Student: The target is a GGDEF domain-containing protein from Holdemanella: MTNVSVKPKLNNKEHCCFLILDVDAFKSVNDNYGHAAGDKVLENLGLLFKNHFRQSDIVGRIGGDEFIILIQDENIAESRIQSLLQKVNELKIEELKDFKLSIRIGIAFAPKDGTTFMELYRHADQALYQTKRTGKNNYKICKNDEI

The starting nanobody, numbered sequentially along its chain, is: QVQLQESGGGLVMTGGSLRLSCAVSGRSADTLILAWFRQAPGKEREFVSGMVWFADLTYSADSVKDRFTISRDKTKNTVYLQMNSLKPEDTAVYYCAAVDLEDAFLTSEPDEYDYWGQGTQVTVSS

Folding the sequences together gives this model.
Amino acid sequence: MTNVSVKPKLNNKEHCCFLILDVDAFKSVNDNYGHAAGDKVLENLGLLFKNHFRQSDIVGRIGGDEFIILIQDENIAESRIQSLLQKVNELKIEELKDFKLSIRIGIAFAPKDGTTFMELYRHADQALYQTKRTGKNNYKICKNDEI
Amino acid sequence: QVQLQESGGGLVMTGGSLRLSCAVSGRSADTLILAWFRQAPGKEREFVSGMVWFADLTYSADSVKDRFTISRDKTKNTVYLQMNSLKPEDTAVYYCAAVDLEDAFLTSEPDEYDYWGQGTQVTVSS
Repeated sequence: MTNVSVKPKLNNKEHCCFLILDVDAFKSVNDNYGHAAGDKVLENLGLLFKNHFRQSDIVGRIGGDEFIILIQDENIAESRIQSLLQKVNELKIEELKDFKLSIRIGIAFAPKDGTTFMELYRHADQALYQTKRTGKNNYKICKNDEI
Repeated sequence: QVQLQESGGGLVMTGGSLRLSCAVSGRSADTLILAWFRQAPGKEREFVSGMVWFADLTYSADSVKDRFTISRDKTKNTVYLQMNSLKPEDTAVYYCAAVDLEDAFLTSEPDEYDYWGQGTQVTVSS
């Protein structure tokens, strides 16, 4: 065996949680506090996400205010999602004074919701879009079977 | 059609550094996963590091993740592998590979990559 590892491989195709996140009211942050403050928000969120998830989990940023997080687990506990939302609410950035940050999250699962990057991306993005109908500081899981 | 051209290989002393380049042409890298693989004599190709280009989302083998960094330059349409703290066991031919985002998830399996460069030799001497 040439590649013995203590951690599961992502291309194993057994299970993955695919998260897309965006920052609530990010345009307002830039408009009210300037683009330098917006950049600090993104930097601090990136660090928060990397610290919240395991080293084996993957955090990426798509331009603007969107992030992708890949977790090699079959599911993600609701308590872990709520903890992340809470940590973002509690994030203190000097430039924003008392402004409370929040995020929205769309979630898809491999292989149930797709097996390629773009299939999972599209389903997670659709779930993220649906959160915008229910307000800020929220998440949705892609629900192919419940419609 | 995707074409990949590696460069930057060579001879380096243990503890040294090298940066490999992979120029991507023939189509937009925005639709690709790109990866570095290596093959030492008598061994199978081994995943080193990969990225989803448009998302700047990177992943690496545990054996190199603290020493090697994959990155990109959008203006040059080029993927890099920065290799630091090199060891004799890093001696190999290094290959750049690619696959369409519609056809794969993040993968470390060489058989899942459709496009390959010709390779560049890295030799780490004592």

Tutor: Every complex we discuss is a model, and every binding outcome is a prediction rather than a measurement.

Student: Does the Y59F/L101F/L106G variant retain less affinity than the starting design?

Tutor: Yes, far less is predicted, and no reliable pose emerges. Originally, Tyr59 in the binder's CDR2 rests on target Ile58. In CDR3, Leu101 lies against target Phe117 and Met118, and Leu106 against Leu10, Leu70 and Phe117. Glycine would strip away hydrophobic contact, but any of these mutations could be responsible.

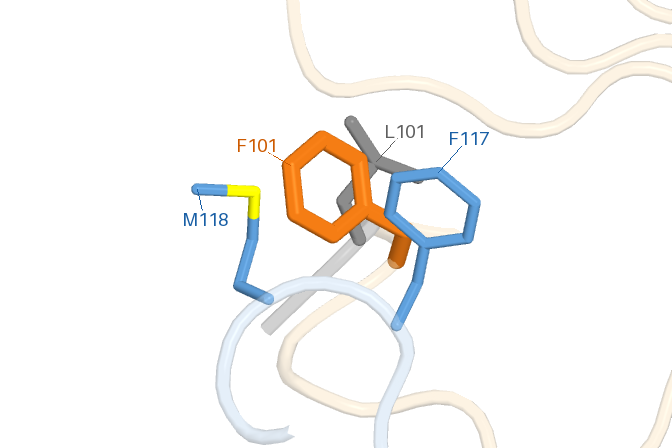
L101F laid onto the earlier pose near target Phe117 and Met118, with the old side chain gray, the new one orange and target residues blue. The close-ups each come from a single predicted structure, whose polar contacts are dashed; the text follows the consensus of the predictions, so the two can differ.

Student: Tell me what A55P/T107N does to affinity.

Tutor: It lowers predicted affinity sharply, leaving no dependable pose. Binder Ala55 in CDR2 only grazes the target around Arg61 and Ile62, and Thr107 in CDR3 has no lasting contact. Proline might distort CDR2, though this step cannot separate the mutations.

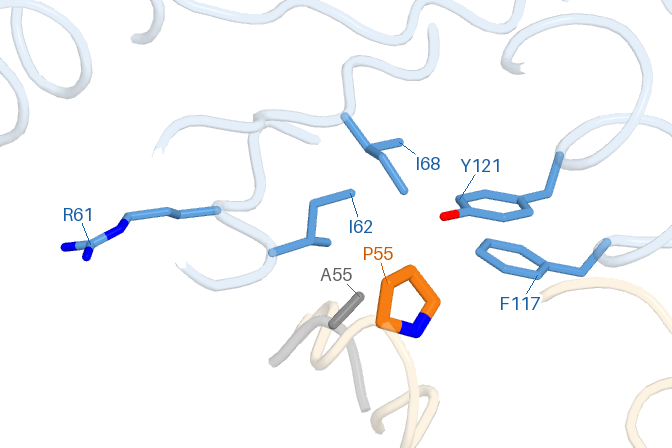
A55P near target Arg61, Ile62 and Ile68.

Student: Help me understand how L101I affects recognition of the target.

Tutor: Predicted recognition looks essentially the same, so the start remains the running best. The pose shifts, but isoleucine still packs against target Phe117 and Met118 and keeps the backbone hydrogen bond to Met118. Either branched shape seems to suit this helical surface.

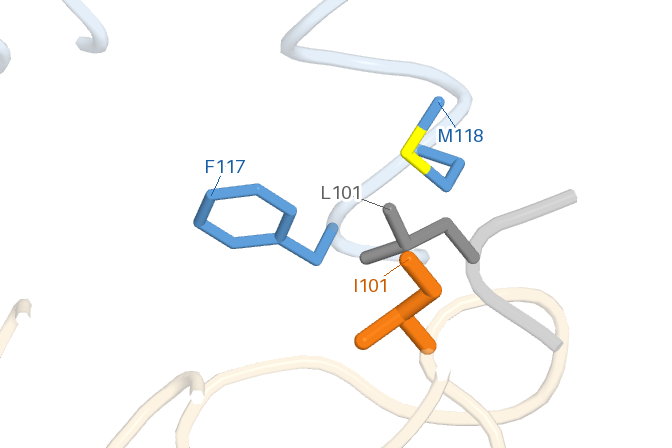
L101I beside target Phe117 and Met118.

Student: I'm worried T107M might wreck binding. Should I be?

Tutor: Binding is predicted to worsen, yes. Where threonine had no stable partner, methionine just brushes target Lys9, and binder Ala55 settles onto target Ile62. Those contacts don't explain the decline.

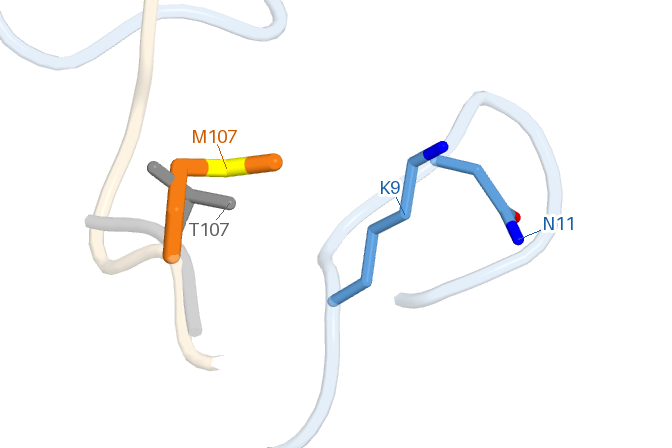
T107M near target Lys9 and Asn11.

Student: How would you describe the impact of L57G on binding?

Tutor: Strongly negative, most likely, with no trustworthy pose in the model. Leu57 in CDR2 covers target Ile58, Gly60, Ile68 and Leu70, a hydrophobic patch on the strands. Glycine presumably leaves that patch bare and loosens the loop.

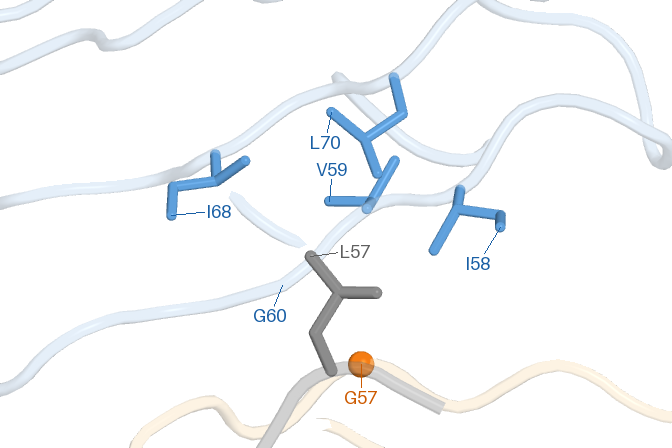
L57G laid onto the earlier pose near target Ile58, Gly60, Ile68 and Leu70.

Student: Is L57M bad news for binding?

Tutor: No, it's predicted to be good news, and it becomes the running best. In a shifted pose, methionine keeps target Ile58, Ile68 and Leu70, gives up Gly60 and reaches Phe117. Its flexible, unbranched chain may fit the patch more comfortably.

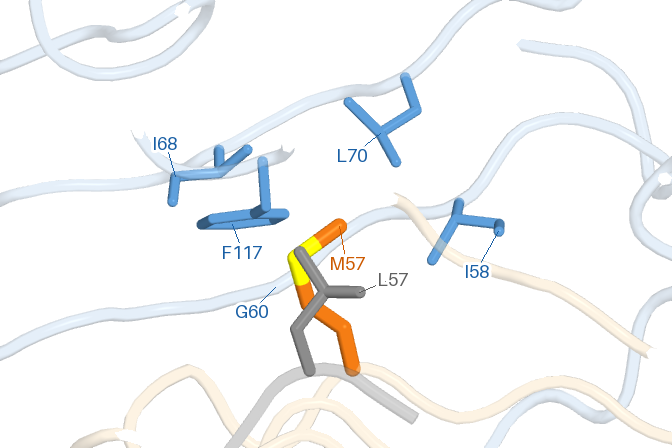
L57M among target Ile58, Gly60, Ile68, Leu70 and Phe117.

Student: Does T58K/L101I/L106R retain less affinity than the running best?

Tutor: Yes, much less is expected, and the model finds no convincing pose. Binder Thr58 in CDR2 only skims target Asn3 and Ile58, and L101I was neutral earlier. That casts suspicion on arginine, which puts a charge where Leu106 met the nonpolar target Leu70 and Phe117, but it isn't tested alone.

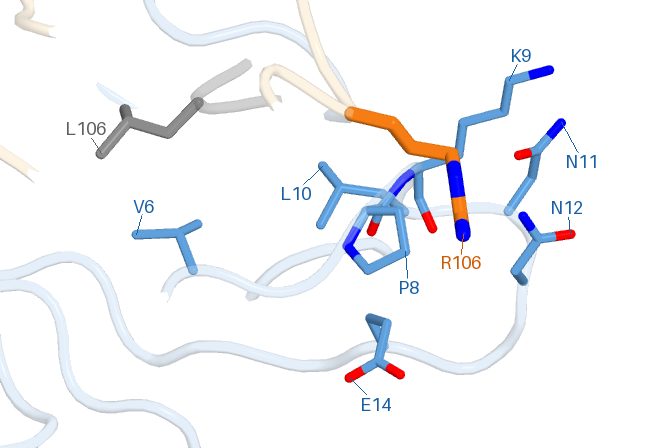
L106R laid onto the earlier pose near target Pro8, Lys9, Leu10 and Asn11.

Student: What does S108A/D111S do to affinity?

Tutor: It leaves predicted affinity about unchanged, and the L57M design stays the running best. In CDR3, Ser108's faint contact with target Val6 and Pro8 disappears, while position 111 has no persistent partner either way. Neither appears to contribute much in this pose.

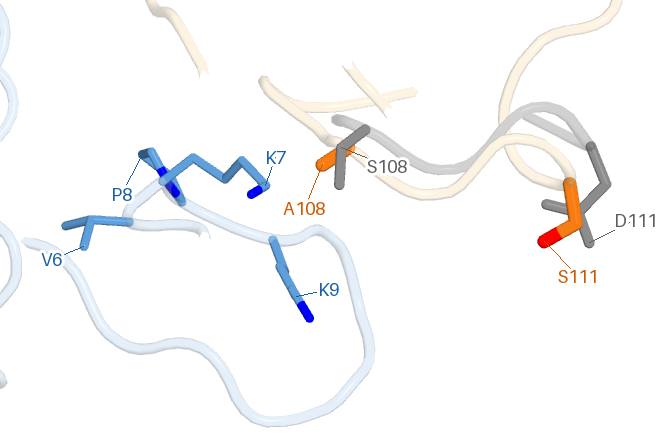
S108A/D111S near target Val6, Lys7, Pro8 and Lys9.

Student: What is the effect of E102N on recognition?

Tutor: Recognition is predicted to suffer. Glu102 in CDR3 leans on target Met118 and forms a salt bridge with Arg122. The shorter, neutral asparagine keeps the packing but loses the bridge, which suggests the charge pairing matters.

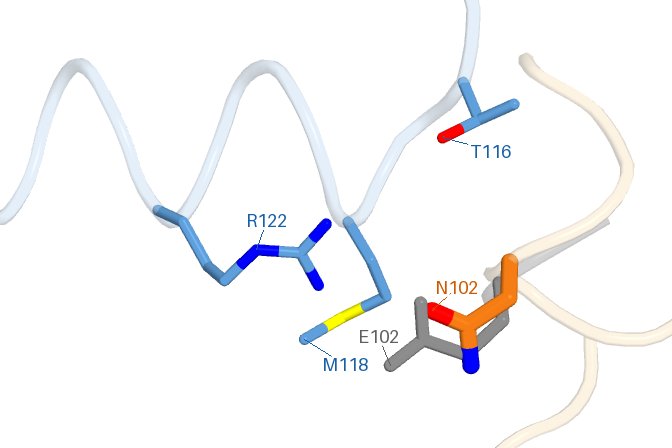
E102N near target Thr116, Met118 and Arg122.

Student: Should I worry that F54I/L101I/F105L might wreck binding?

Tutor: No, it should enhance it according to the model, and these mutations join L57M in the running best. In CDR2, Ile54 keeps target Phe117 but loses phenylalanine's contacts with Ile62 and Tyr121. In CDR3, Leu105 holds target Leu70, Thr116, Phe117 and Leu120 while releasing Leu10, Cys16 and Phe18.

Student: How could smaller side chains help?

Tutor: Perhaps they let CDR3 sit closer. Binder Ile101 adds a backbone hydrogen bond to target Phe117, and Glu102 gains one involving Thr116. Binder Leu106 picks up target Ile58, although it and Met57 both leave Phe117. No single mutation can take the credit.

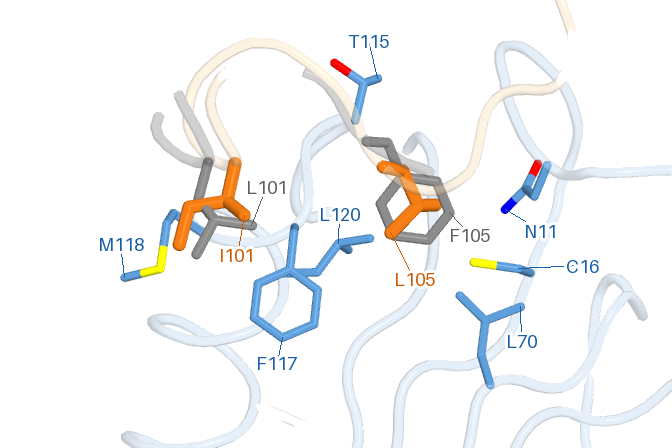
F105L and L101I near target Leu70, Phe117, Met118 and Leu120.

Student: How would you describe the impact of I101P/T107S?

Tutor: Negative, going by the prediction. Proline preserves the packing and backbone bonds with target Phe117 and Met118, and position 107 still only brushes the loop around Leu10. However, binder Leu105 and Leu106 both lose target Leu70, and Leu106 also loses Ile58. New contacts, including binder Met57 with target Phe117, apparently don't compensate.

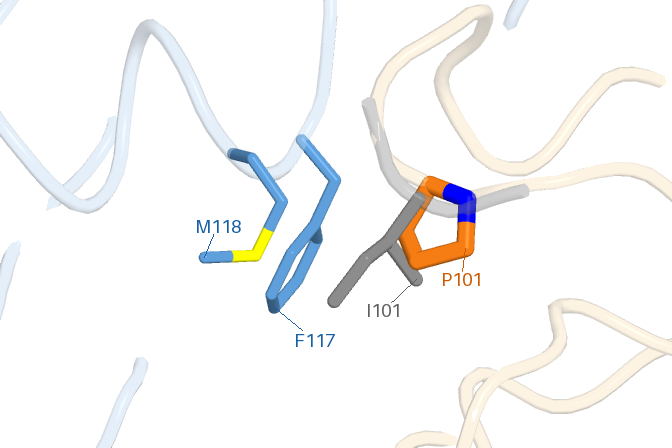
I101P beside target Phe117 and Met118.

Student: Is A55L/L105I/S108R bad news for the binder?

Tutor: Yes, very bad news in the prediction, with no settled pose. In the running best, Ala55 has a backbone hydrogen bond to target Arg61 and packs against Ile62, Leu105 nestles between target Leu70 and Leu120, and Ser108 rests on target Leu10. Extra bulk at 55 or 108, or altered branching at 105, could each spoil the fit.

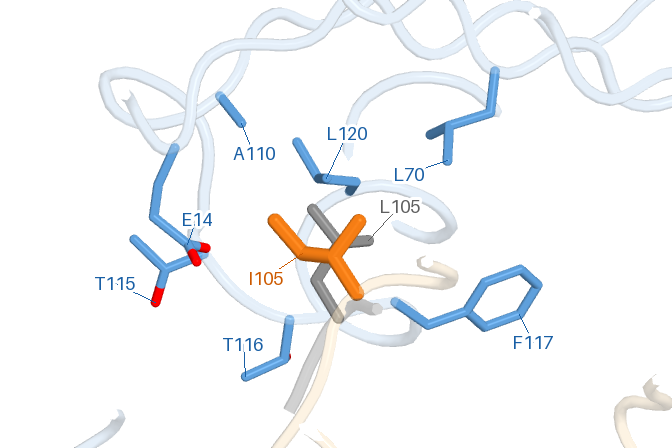
L105I near target Leu70, Thr116, Phe117 and Leu120.

Student: Does S108G retain less affinity than the running best?

Tutor: Yes, the model expects far less and cannot place the binder reliably. Serine's contact with target Leu10 is at stake, and glycine may also make CDR3 too flexible. Alanine was tolerated alongside D111S in an earlier design, so having a small side chain may matter more than having the hydroxyl.

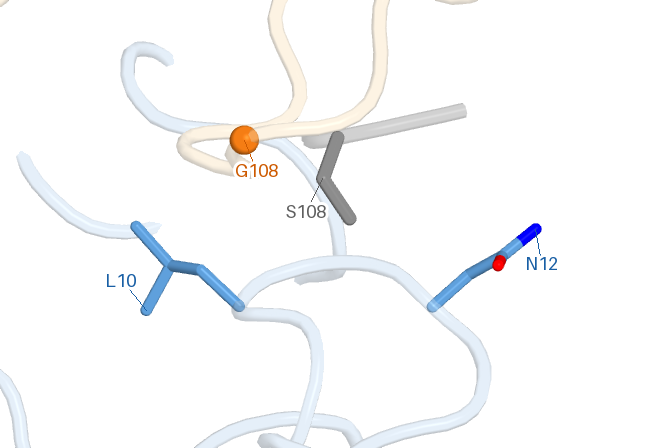
S108G near target Leu10 and Asn12.

Student: Tell me what M57L does to affinity.

Tutor: It lowers predicted affinity. Methionine now touches target Ile58 and Ile68, and leucine adds Val59, Gly60, Leu70 and Phe117. Yet binder Leu105 loses target Leu70, and binder Leu106 loses target Ile58. Leucine may gain its contacts at CDR3's expense, and methionine comes out ahead in both backgrounds.

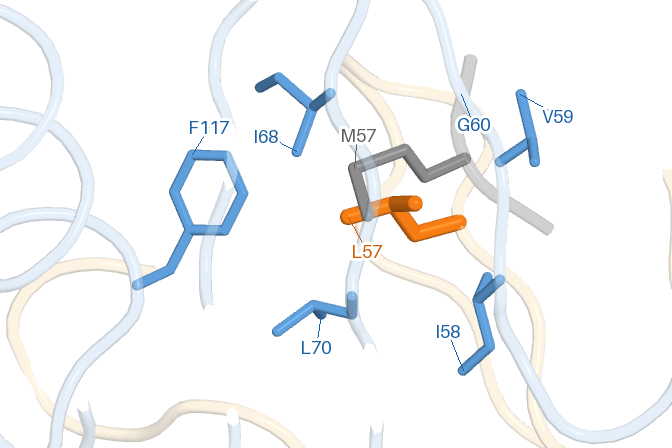
M57L among target Ile58, Val59, Gly60, Ile68, Leu70 and Phe117.

Student: How does A55Q/I101D affect recognition?

Tutor: Predicted recognition suffers badly, and no credible pose remains. Glutamine may crowd the spot where Ala55 meets target Arg61 and Ile62. Aspartate brings a charge to where Ile101 covers the hydrophobic target Phe117 and Met118. Either could be at fault.

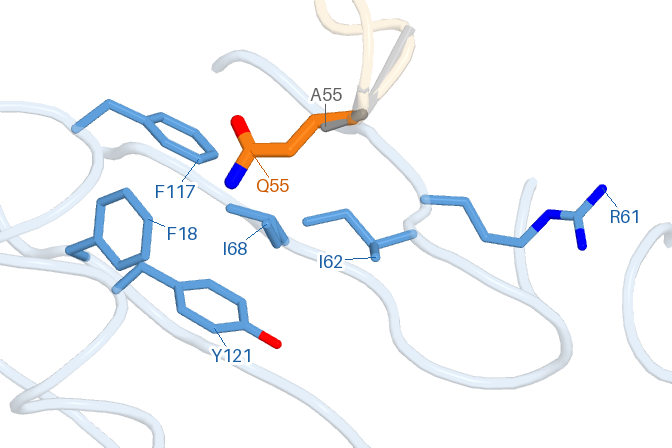
A55Q laid onto the earlier pose near target Arg61, Ile62, Ile68 and Phe117.

Student: I'm worried T58K/L106V might wreck binding. Should I be?

Tutor: No, binding is predicted to improve, making this the running best. Binder Lys58 only grazes target Ile58, as threonine did, and Val106 retains leucine's contacts with target Ile58 and Leu70. Binder Ser108 gains packing against target Pro8. Those modest changes don't reveal which mutation helps, but tolerance of lysine here adds to the suspicion against L106R earlier.

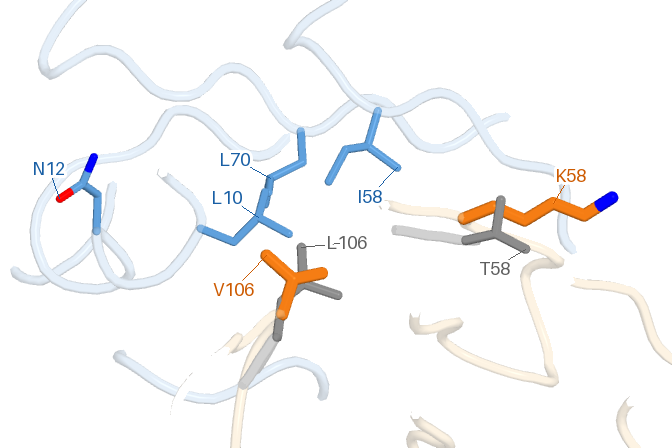
L106V and T58K near target Leu10, Ile58 and Leu70.

Student: Which design is best overall?

Tutor: That one, carrying F54I/L57M/T58K/L101I/F105L/L106V. It is predicted to bind far better than the start, with a confidently modelled interface. Its sequence is: QVQLQESGGGLVMTGGSLRLSCAVSGRSADTLILAWFRQAPGKEREFVSGMVWIADMKYSADSVKDRFTISRDKTKNTVYLQMNSLKPEDTAVYYCAAVDIEDALVTSEPDEYDYWGQGTQVTVSS

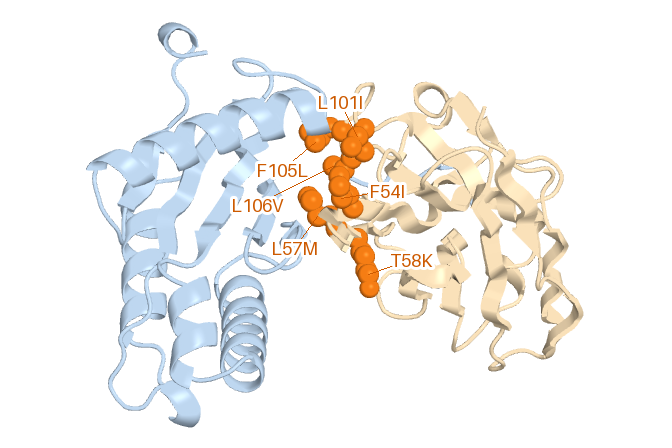
The whole final complex, with the target pale blue, the binder pale orange and side chains that differ from the start as orange spheres.

Student: So what does this target want from a binder?

Tutor: The predictions favor medium-sized hydrophobic side chains over the target's strands and neighboring helix. Binder Met57 and Val106 cover target Ile58, with Met57 reaching Ile68 and Val106 reaching Leu70. Binder Val52, Ile54, Ile101 and Leu105 surround target Phe117, and Leu105 extends to Phe18 and Leu120.

They also favor polar anchors: backbone hydrogen bonds from binder Ile101 and Ala104 to the target's Phe117–Met118 stretch, another from binder Ala55 to target Arg61, and an acidic residue at 102 facing target Arg122. The final model also pairs binder Glu112 with target Lys13, though no step tests that.

They argue against glycine at binder positions 57 and 108, methionine at 107 and removing the charge at 102. Replacing Ala55, or putting a charge at 101 or 106, also looks risky, though that evidence comes only from combined mutations.